The binder, an antibody Fv, covered a patch of strands, loops and a short stretch of helix on the phage head-tail adaptor from Sphingomonas, where several arginines surround a tryptophan.

Target sequence: MGLDTGSLDRRIRIERDGKPSHDGLQNVPGKPFPLATVWAQYKPARGQERFDLATREAEIPVAFIIRWSRTVADVGPADRVRYPAKDDGQLFEIIAAPREIGRRDGLELTCRAVKAG

Starting design: VH: EVQLQESGPSLVKPSQTLSLTCSVTGDKLGNHAVSWIRKFPGNKLEYMGYIDPAGDTDYHPSLKSRISITRDTSKNQHYLQLSSVTTEDTATYYCANAPMEYWGEGTLVTVSA VL: DIVLTQSPATLSVTPGDSVSLSCRASQSVHDDVHWYQQKSHESPRLLIKYASELVSGIPSRFSGSGSGTDFTLSINSVETEDFGMYFCQQELVEPITFGGGTKLEIK

Backbone model:
Amino acid sequence: MGLDTGSLDRRIRIERDGKPSHDGLQNVPGKPFPLATVWAQYKPARGQERFDLATREAEIPVAFIIRWSRTVADVGPADRVRYPAKDDGQLFEIIAAPREIGRRDGLELTCRAVKAG
Amino acid sequence: EVQLQESGPSLVKPSQTLSLTCSVTGDKLGNHAVSWIRKFPGNKLEYMGYIDPAGDTDYHPSLKSRISITRDTSKNQHYLQLSSVTTEDTATYYCANAPMEYWGEGTLVTVSA
Amino acid sequence: DIVLTQSPATLSVTPGDSVSLSCRASQSVHDDVHWYQQKSHESPRLLIKYASELVSGIPSRFSGSGSGTDFTLSINSVETEDFGMYFCQQELVEPITFGGGTKLEIK
Repeated sequence: MGLDTGSLDRRIRIERDGKPSHDGLQNVPGKPFPLATVWAQYKPARGQERFDLATREAEIPVAFIIRWSRTVADVGPADRVRYPAKDDGQLFEIIAAPREIGRRDGLELTCRAVKAG
Repeated sequence: EVQLQESGPSLVKPSQTLSLTCSVTGDKLGNHAVSWIRKFPGNKLEYMGYIDPAGDTDYHPSLKSRISITRDTSKNQHYLQLSSVTTEDTATYYCANAPMEYWGEGTLVTVSA
Repeated sequence: DIVLTQSPATLSVTPGDSVSLSCRASQSVHDDVHWYQQKSHESPRLLIKYASELVSGIPSRFSGSGSGTDFTLSINSVETEDFGMYFCQQELVEPITFGGGTKLEIK
């Protein structure tokens, strides 16, 4: 039983920081860039998990399930998810190493919303 | 299996608002993502935008100031509104599921004075 | 925006010929390219997803290949029902874009 691609009905953008550089005067931080925009299944936290986390944190973890591909195979906690996949979409940090689904069928990204700036 | 069908007027005058309805039927309905795509004369396809199961939208940047995609989940209908149309908006308009596996039949909308 | 350039614009063939249709992206889209067929007076039909995955119900004479910037749709032994327009589409980089199409027509 592999990934049900019909369930991938949310559009997310995966963002990665570019390499830092130096312009001869100061360090220049790497700019975020879109690694990929993909369809995802959104999995909200279960009711019990929401209750437990709400007593300690404002943000409750959620999951995004995406198709496995070489483009996203090395996605990890240094990367971020934006949902909806647009510039003003909610930013999520990836808080655990992604979990492979099946034999390279899918990836589960466990994420937590980042407070809006 | 999902079936989609567009409906709405086939002729719209410049400066008016183009309004189309996408009716969705099939075995698994409810809060589905729906995309709108148009095909211009000369076979150019343009992805216009989508609405997802949470009601979140995103639009092609060139249309962002004139487009609205909405839905009524109780009727399994999705709506496209495109304001301030010109003759350059003449096209066949499609709705599709997301990812775009199933497409509607399309409806030709002509914008003419 | 990612430009997808399809070539040739028109391809005239006899049924039984084998053909290849090209789609070239202006920057890498990895394997995030999909192929559609649209016959006259019909809506687009998804043939290939993710460069090479044949959609269920599509005849096995269709196949796709490529990654990065260069993609190919191949039809082994064209049948009369295959004539029509073919479009590639990418969705890795916003906005989602389509190629200009290749018309496959009878010689």

Numbering runs sequentially along each chain, and residues without a heavy-chain or light-chain label belong to the target. Initially, the heavy-chain loops lay against Asp9, Arg10, Arg11, Trp39 and the stretch from Tyr83 to Lys86, while the light-chain loops reached Arg11, Ala36, Thr37, Trp39, Arg67 and Thr71. Each mutant was made from and compared with the incumbent, the best design so far. All structures and binding outcomes were computed, not measured.

## Mutant 1

With light-chain Glu94 to Arg and Ile96 to Tyr, predicted binding came out weaker than for the starting design. Both original side chains had engaged Arg11, the glutamate through a salt bridge. The new arginine only grazed Ala85 and the tyrosine hardly reached Arg11, suggesting that this target cation needed its acidic partner.

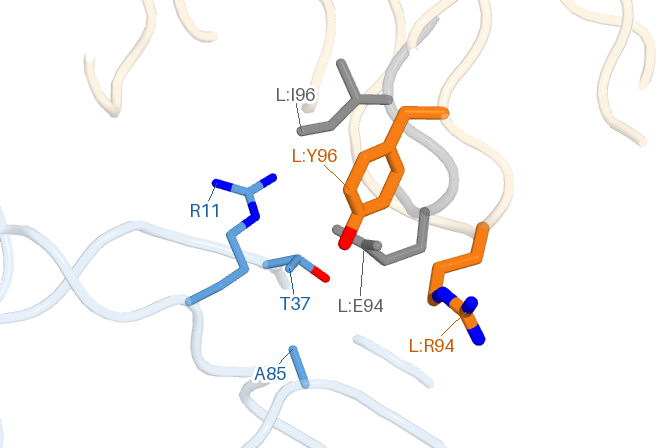
Light-chain Glu94 to Arg and Ile96 to Tyr near target Arg11, Thr37 and Ala85, with old side chains gray, new ones orange and target residues blue. Only one of the repeated predictions is pictured each time, with dashes for its possible hydrogen bonds; only those that persist from model to model count as bonds in the text.

## Mutant 2

Heavy-chain Asp52 to Ser and Asp58 to Ser were together predicted to reduce affinity. Heavy-chain Asp52 had rested against Arg10 and hydrogen-bonded to Tyr83, whereas serine only brushed Arg10. Heavy-chain position 58 lost its faint contacts with Ala85 and Lys86. Removing two acids probably suited this basic region poorly.

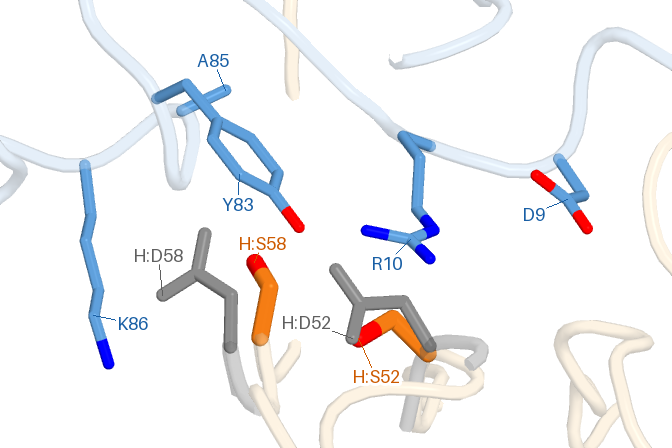
Heavy-chain Asp52 to Ser and Asp58 to Ser near target Arg10, Tyr83 and Lys86.

## Mutant 3

With heavy-chain Tyr50 to Ala and Pro53 to Leu installed, the design was modelled as a far inferior binder. The tyrosine had lain against Arg11, and the proline against Asp9 and Arg10. No reliable complex emerged, so the new contacts could not be read.

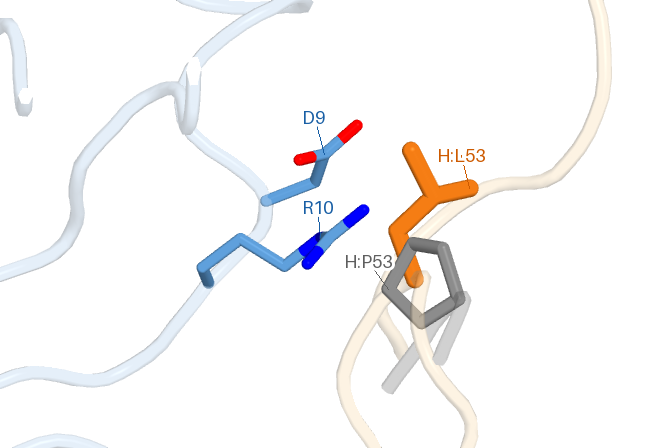
Heavy-chain Pro53 to Leu, with target Asp9 and Arg10.

## Mutant 4

Heavy-chain Tyr50 to Asp and Pro53 to Val were expected to weaken the complex greatly. Although aspartate could in principle pair with Arg11, the binder again could not be placed with confidence. The aromatic ring, the rigid proline or both may have been needed.

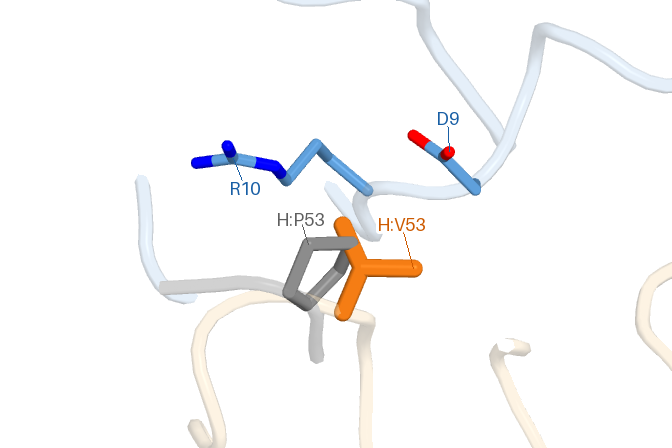
Heavy-chain Pro53 to Val, with target Asp9 and Arg10.

## Mutant 5

After heavy-chain Asp52 to Gln and light-chain Ile96 to Glu, predicted binding went down sharply. The replacements removed an acid beside Arg10 and Tyr83 and a hydrophobic contact with Arg11. The resulting arrangement was too uncertain to explain the loss.

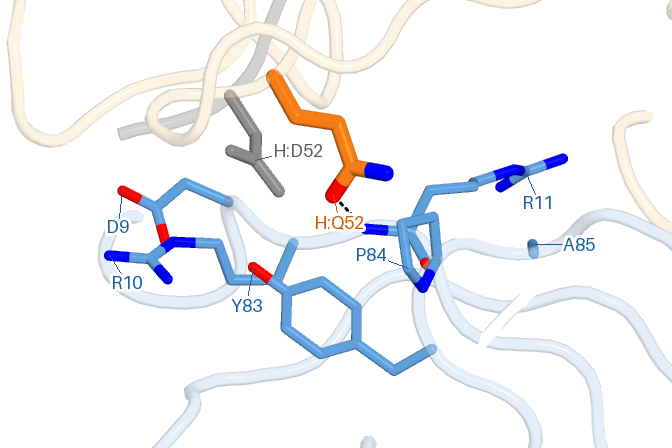
Heavy-chain Asp52 to Gln, with target Arg10, Arg11 and Tyr83.

## Mutant 6

Judged against the incumbent, heavy-chain Thr57 to Asn and light-chain Ile96 to Gln conferred essentially no change in predicted binding, and were not kept. Heavy-chain residue 57 bonded to Lys86 through its backbone both before and after, which plausibly made its side chain exchangeable. The glutamine's looser contact with Arg11 appeared tolerable.

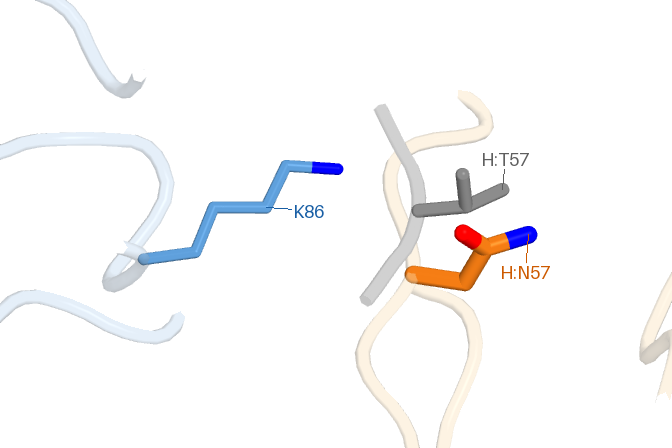
Heavy-chain Thr57 to Asn beside target Lys86.

## Mutant 7

With heavy-chain Ala33 to Pro and light-chain Glu94 to Lys, computed binding came out weaker. The proline kept the Asp9 contact and added Trp39, but the lysine gave up Arg11 and Thr37. Although light-chain Glu91 formed a substitute salt bridge with Arg11, charge reversal there again seemed unfavorable.

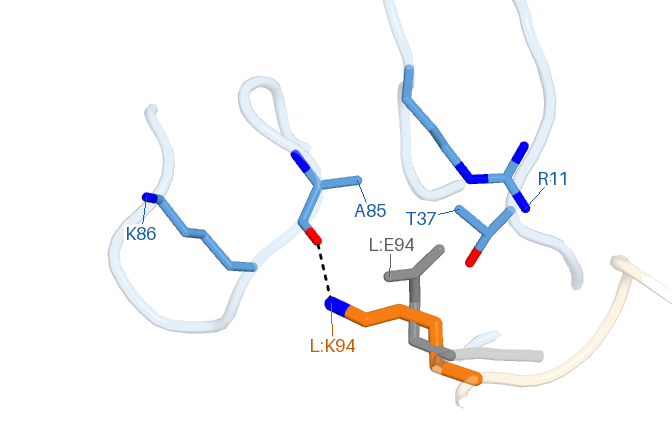
Light-chain Glu94 to Lys, with target Arg11, Thr37, Ala85 and Lys86.

## Mutant 8

Light-chain His30 to Asn and Glu91 to Pro were predicted to enhance affinity, and this mutant became the incumbent. Asparagine turned simple contact with Thr71 into a hydrogen bond, and light-chain Asp32 gained another to the same threonine. Proline sacrificed a hydrogen bond to Trp39 but preserved the backbone bond to Arg11, perhaps while stiffening the loop. Neither replacement was tested alone.

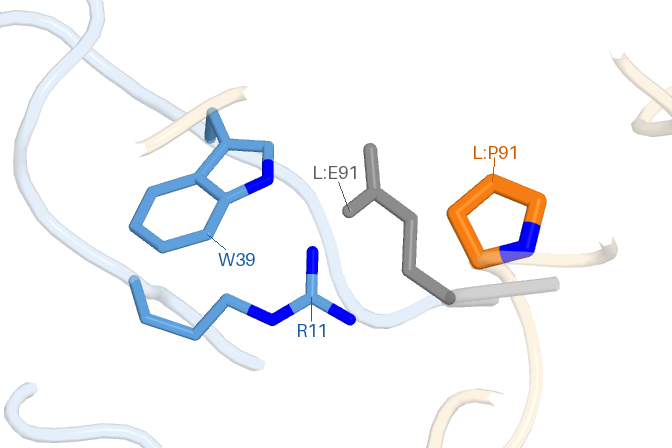
Light-chain Glu91 to Pro beside target Arg11 and Trp39.

## Mutant 9

With heavy-chain Ala98 to Gly and Pro99 to Glu installed, the model gave a superior binder, and both were carried forward. Where alanine had touched Asp9 and Trp39, the glycine backbone hydrogen-bonded to Trp39. Glutamate retained proline's Trp39 contact, reached Leu8 and formed a salt bridge with Arg67. Heavy-chain Glu101 also paired with Arg67, and these gains apparently outweighed the loss of that arginine's bridge to light-chain Glu53.

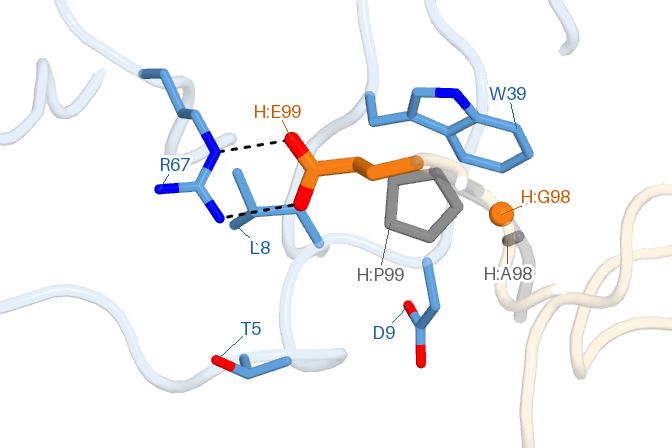
Heavy-chain Ala98 to Gly and Pro99 to Glu near target Leu8, Trp39 and Arg67.

## Mutant 10

Heavy-chain Asp52 to Tyr and light-chain Asp31 to Asn were expected to weaken the complex severely. Tyrosine touched Arg10, Trp39 and Tyr83 but lacked aspartate's hydrogen bond, while asparagine lost the incumbent's salt bridge with Arg70. The binder shifted and shed contacts with Pro84 and Lys86, possibly to accommodate the ring.

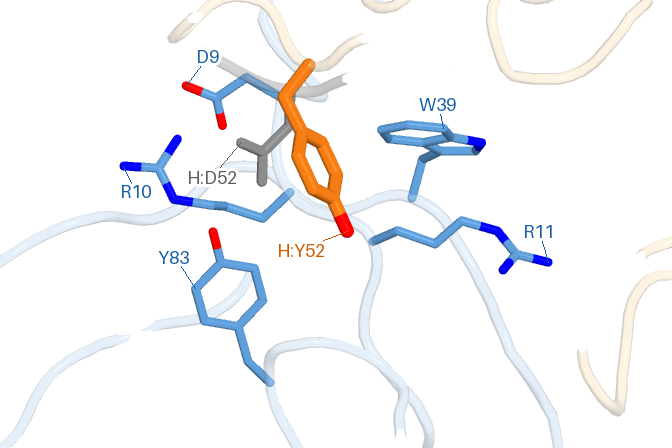
Heavy-chain Asp52 to Tyr near target Arg10, Trp39 and Tyr83.

## Mutant 11

After heavy-chain Ala33 to Gly and Glu99 to Arg, modelled binding went down. Glycine lost alanine's contacts with Asp9 and Trp39. Arginine bonded to the backbone of Thr5, Gly6 and Leu8, but the binder moved and both heavy-chain salt bridges to Arg67 disappeared, consistent with repulsion between like charges.

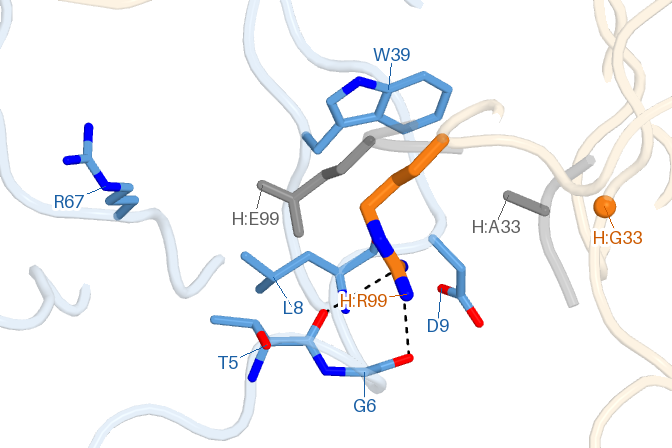
Heavy-chain Ala33 to Gly and Glu99 to Arg, with target Leu8, Asp9, Trp39 and Arg67.

## Mutant 12

Relative to the incumbent, heavy-chain Tyr50 to Lys and Asp58 to Lys conferred greatly diminished predicted binding. The original residues had contacted Arg11, Trp39 and Lys86. Two added cations may have been repelled there, although no dependable structure was obtained to show it.

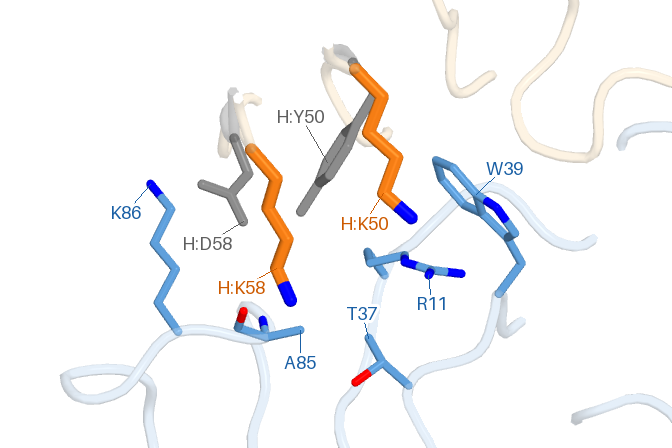
Heavy-chain Tyr50 to Lys and Asp58 to Lys, laid onto the incumbent's pose near target Arg11, Trp39 and Lys86.

## Mutant 13

With heavy-chain Tyr50 to Glu and light-chain Leu92 to Ile, predicted binding came out much weaker. Local contacts did not explain this: glutamate kept tyrosine's partners and added a salt bridge to Arg11, while isoleucine kept Ala36 and added Thr71. The cost may have arisen elsewhere, since heavy-chain Glu99 let go of Arg67.

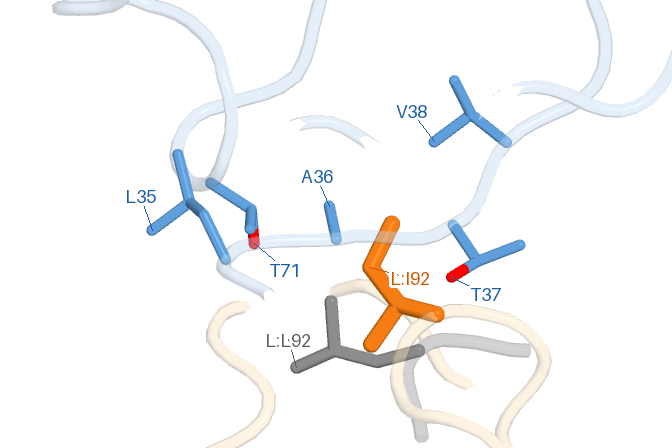
Light-chain Leu92 to Ile near target Ala36, Thr37 and Thr71.

## Mutant 14

Heavy-chain Glu99 to Trp and light-chain Glu94 to His were computed to be affinity-reducing. Tryptophan retained only the Trp39 contact, and histidine found no lasting partner. Both glutamates had formed salt bridges, with Arg67 and Arg11 respectively, for which aromatic rings were probably poor substitutes.

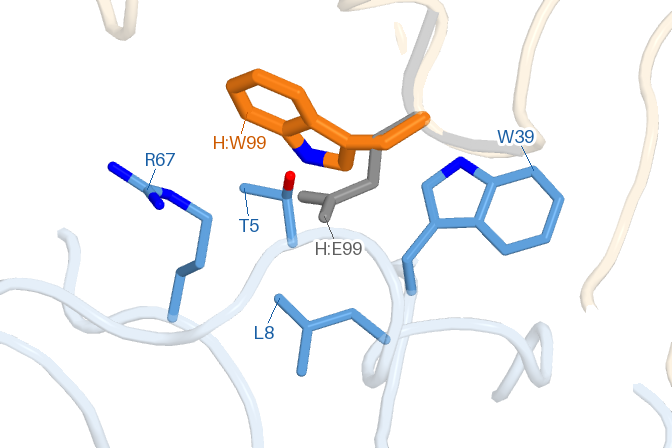
Heavy-chain Glu99 to Trp, with target Leu8, Trp39 and Arg67.

## Mutant 15

With heavy-chain Gly98 to Tyr and light-chain Asp31 to Gly installed, the binder was predicted to be far inferior. Tyrosine exchanged glycine's backbone bond to Trp39 for broad contact with Gly6, Leu8, Asp9 and Trp39. It may have crowded out neighboring heavy-chain Glu99, which lost Leu8 and Arg67. The light-chain salt bridge to Arg70 also vanished.

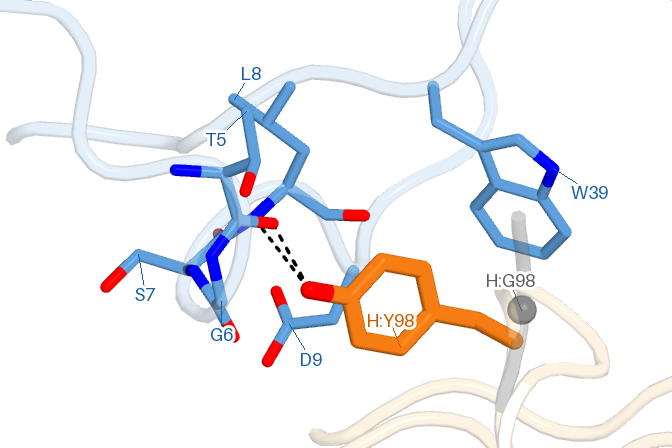
Heavy-chain Gly98 to Tyr near target Gly6, Leu8, Asp9 and Trp39.

## Mutant 16

Heavy-chain Ala33 to Gly and light-chain Glu94 to Asp were expected to strengthen the complex, and both entered the incumbent. Glycine traded side-chain packing for a backbone hydrogen bond to Asp9. The shorter acid preserved the Arg11 salt bridge and Thr37 contact, and light-chain Ile96 regained Arg11, suggesting a closer fit. The same glycine had featured in the unsuccessful mutant 11, so any benefit from it may have depended on context.

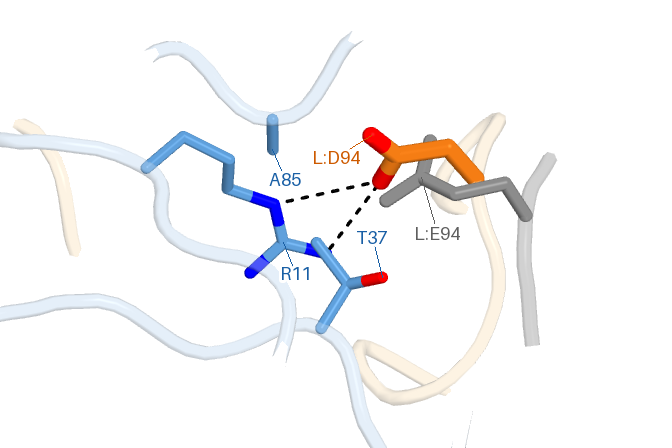
Light-chain Glu94 to Asp near target Arg11, Thr37 and Ala85.

## Mutant 17

After heavy-chain Gly33 to Ile and Gly98 to Met, predicted binding fell steeply. Isoleucine touched Asp9 and Trp39 but lacked glycine's backbone bond. Methionine settled against Leu8 and Trp39 while heavy-chain Glu99 lost both, again suggesting that a bulky neighbor displaced the glutamate.

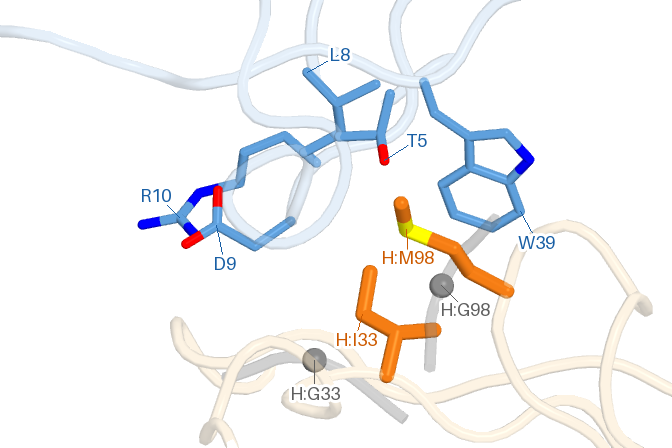
Heavy-chain Gly33 to Ile and Gly98 to Met near target Leu8, Asp9 and Trp39.

## Mutant 18

Judged against the incumbent, heavy-chain Glu99 to Tyr and light-chain Leu92 to Ile conferred diminished binding in the model. Tyrosine lay against Thr5, Leu8 and Trp39 but offered no charge for Arg67, and heavy-chain Gly33 lost its bond to Asp9. Isoleucine kept leucine's contacts and added Thr71, so the lost acid was a plausible, though unisolated, cause.

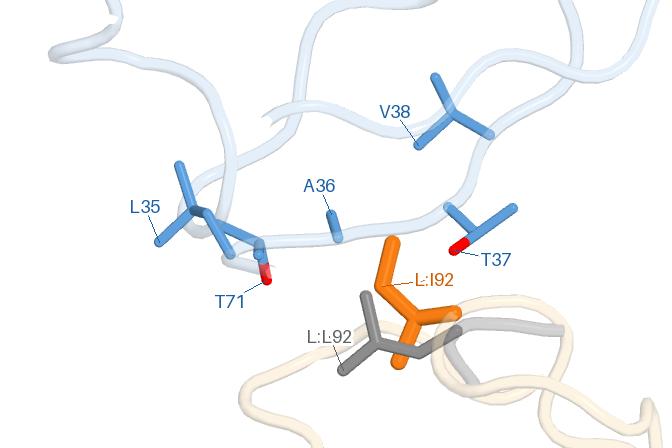
Light-chain Leu92 to Ile, with target Ala36, Thr37 and Thr71.

## The preferred interface

Mutant 16 was the best design overall, with predicted binding far better than at the start. It carried heavy-chain Ala33 to Gly, Ala98 to Gly and Pro99 to Glu, together with light-chain His30 to Asn, Glu91 to Pro and Glu94 to Asp.

Final design: VH: EVQLQESGPSLVKPSQTLSLTCSVTGDKLGNHGVSWIRKFPGNKLEYMGYIDPAGDTDYHPSLKSRISITRDTSKNQHYLQLSSVTTEDTATYYCANGEMEYWGEGTLVTVSA VL: DIVLTQSPATLSVTPGDSVSLSCRASQSVNDDVHWYQQKSHESPRLLIKYASELVSGIPSRFSGSGSGTDFTLSINSVETEDFGMYFCQQPLVDPITFGGGTKLEIK

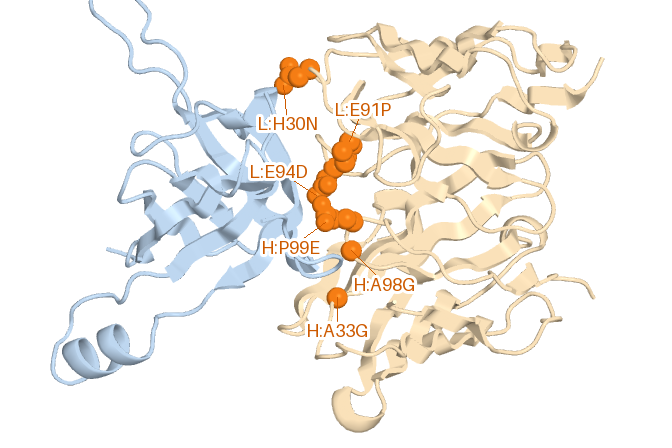
The final complex, with the target pale blue, the binder pale orange and side chains that differ from the start as orange spheres.

The predictions favored well-placed acids facing the target's arginines: heavy-chain Glu99 and Glu101 at Arg67, heavy-chain Asp52 beside Arg10 and Tyr83, light-chain Asp94 at Arg11 and light-chain Asp31 at Arg70. In the favored design, packing came from heavy-chain Tyr50 against Arg11 and Trp39, heavy-chain Pro53 against Asp9 and Arg10, and light-chain Leu92 against Ala36. Glycines at heavy-chain positions 33 and 98 left room near Asp9 and Trp39, while the polar light-chain Asn30 bonded to Thr71 and the backbone of light-chain Pro91 to Arg11.

Because replacements came in pairs, these individual preferences remained inferences. The predictions disfavored mutants that made the key acids neutral or positive, put bulk at heavy-chain position 98, or replaced heavy-chain Tyr50, even with an acid.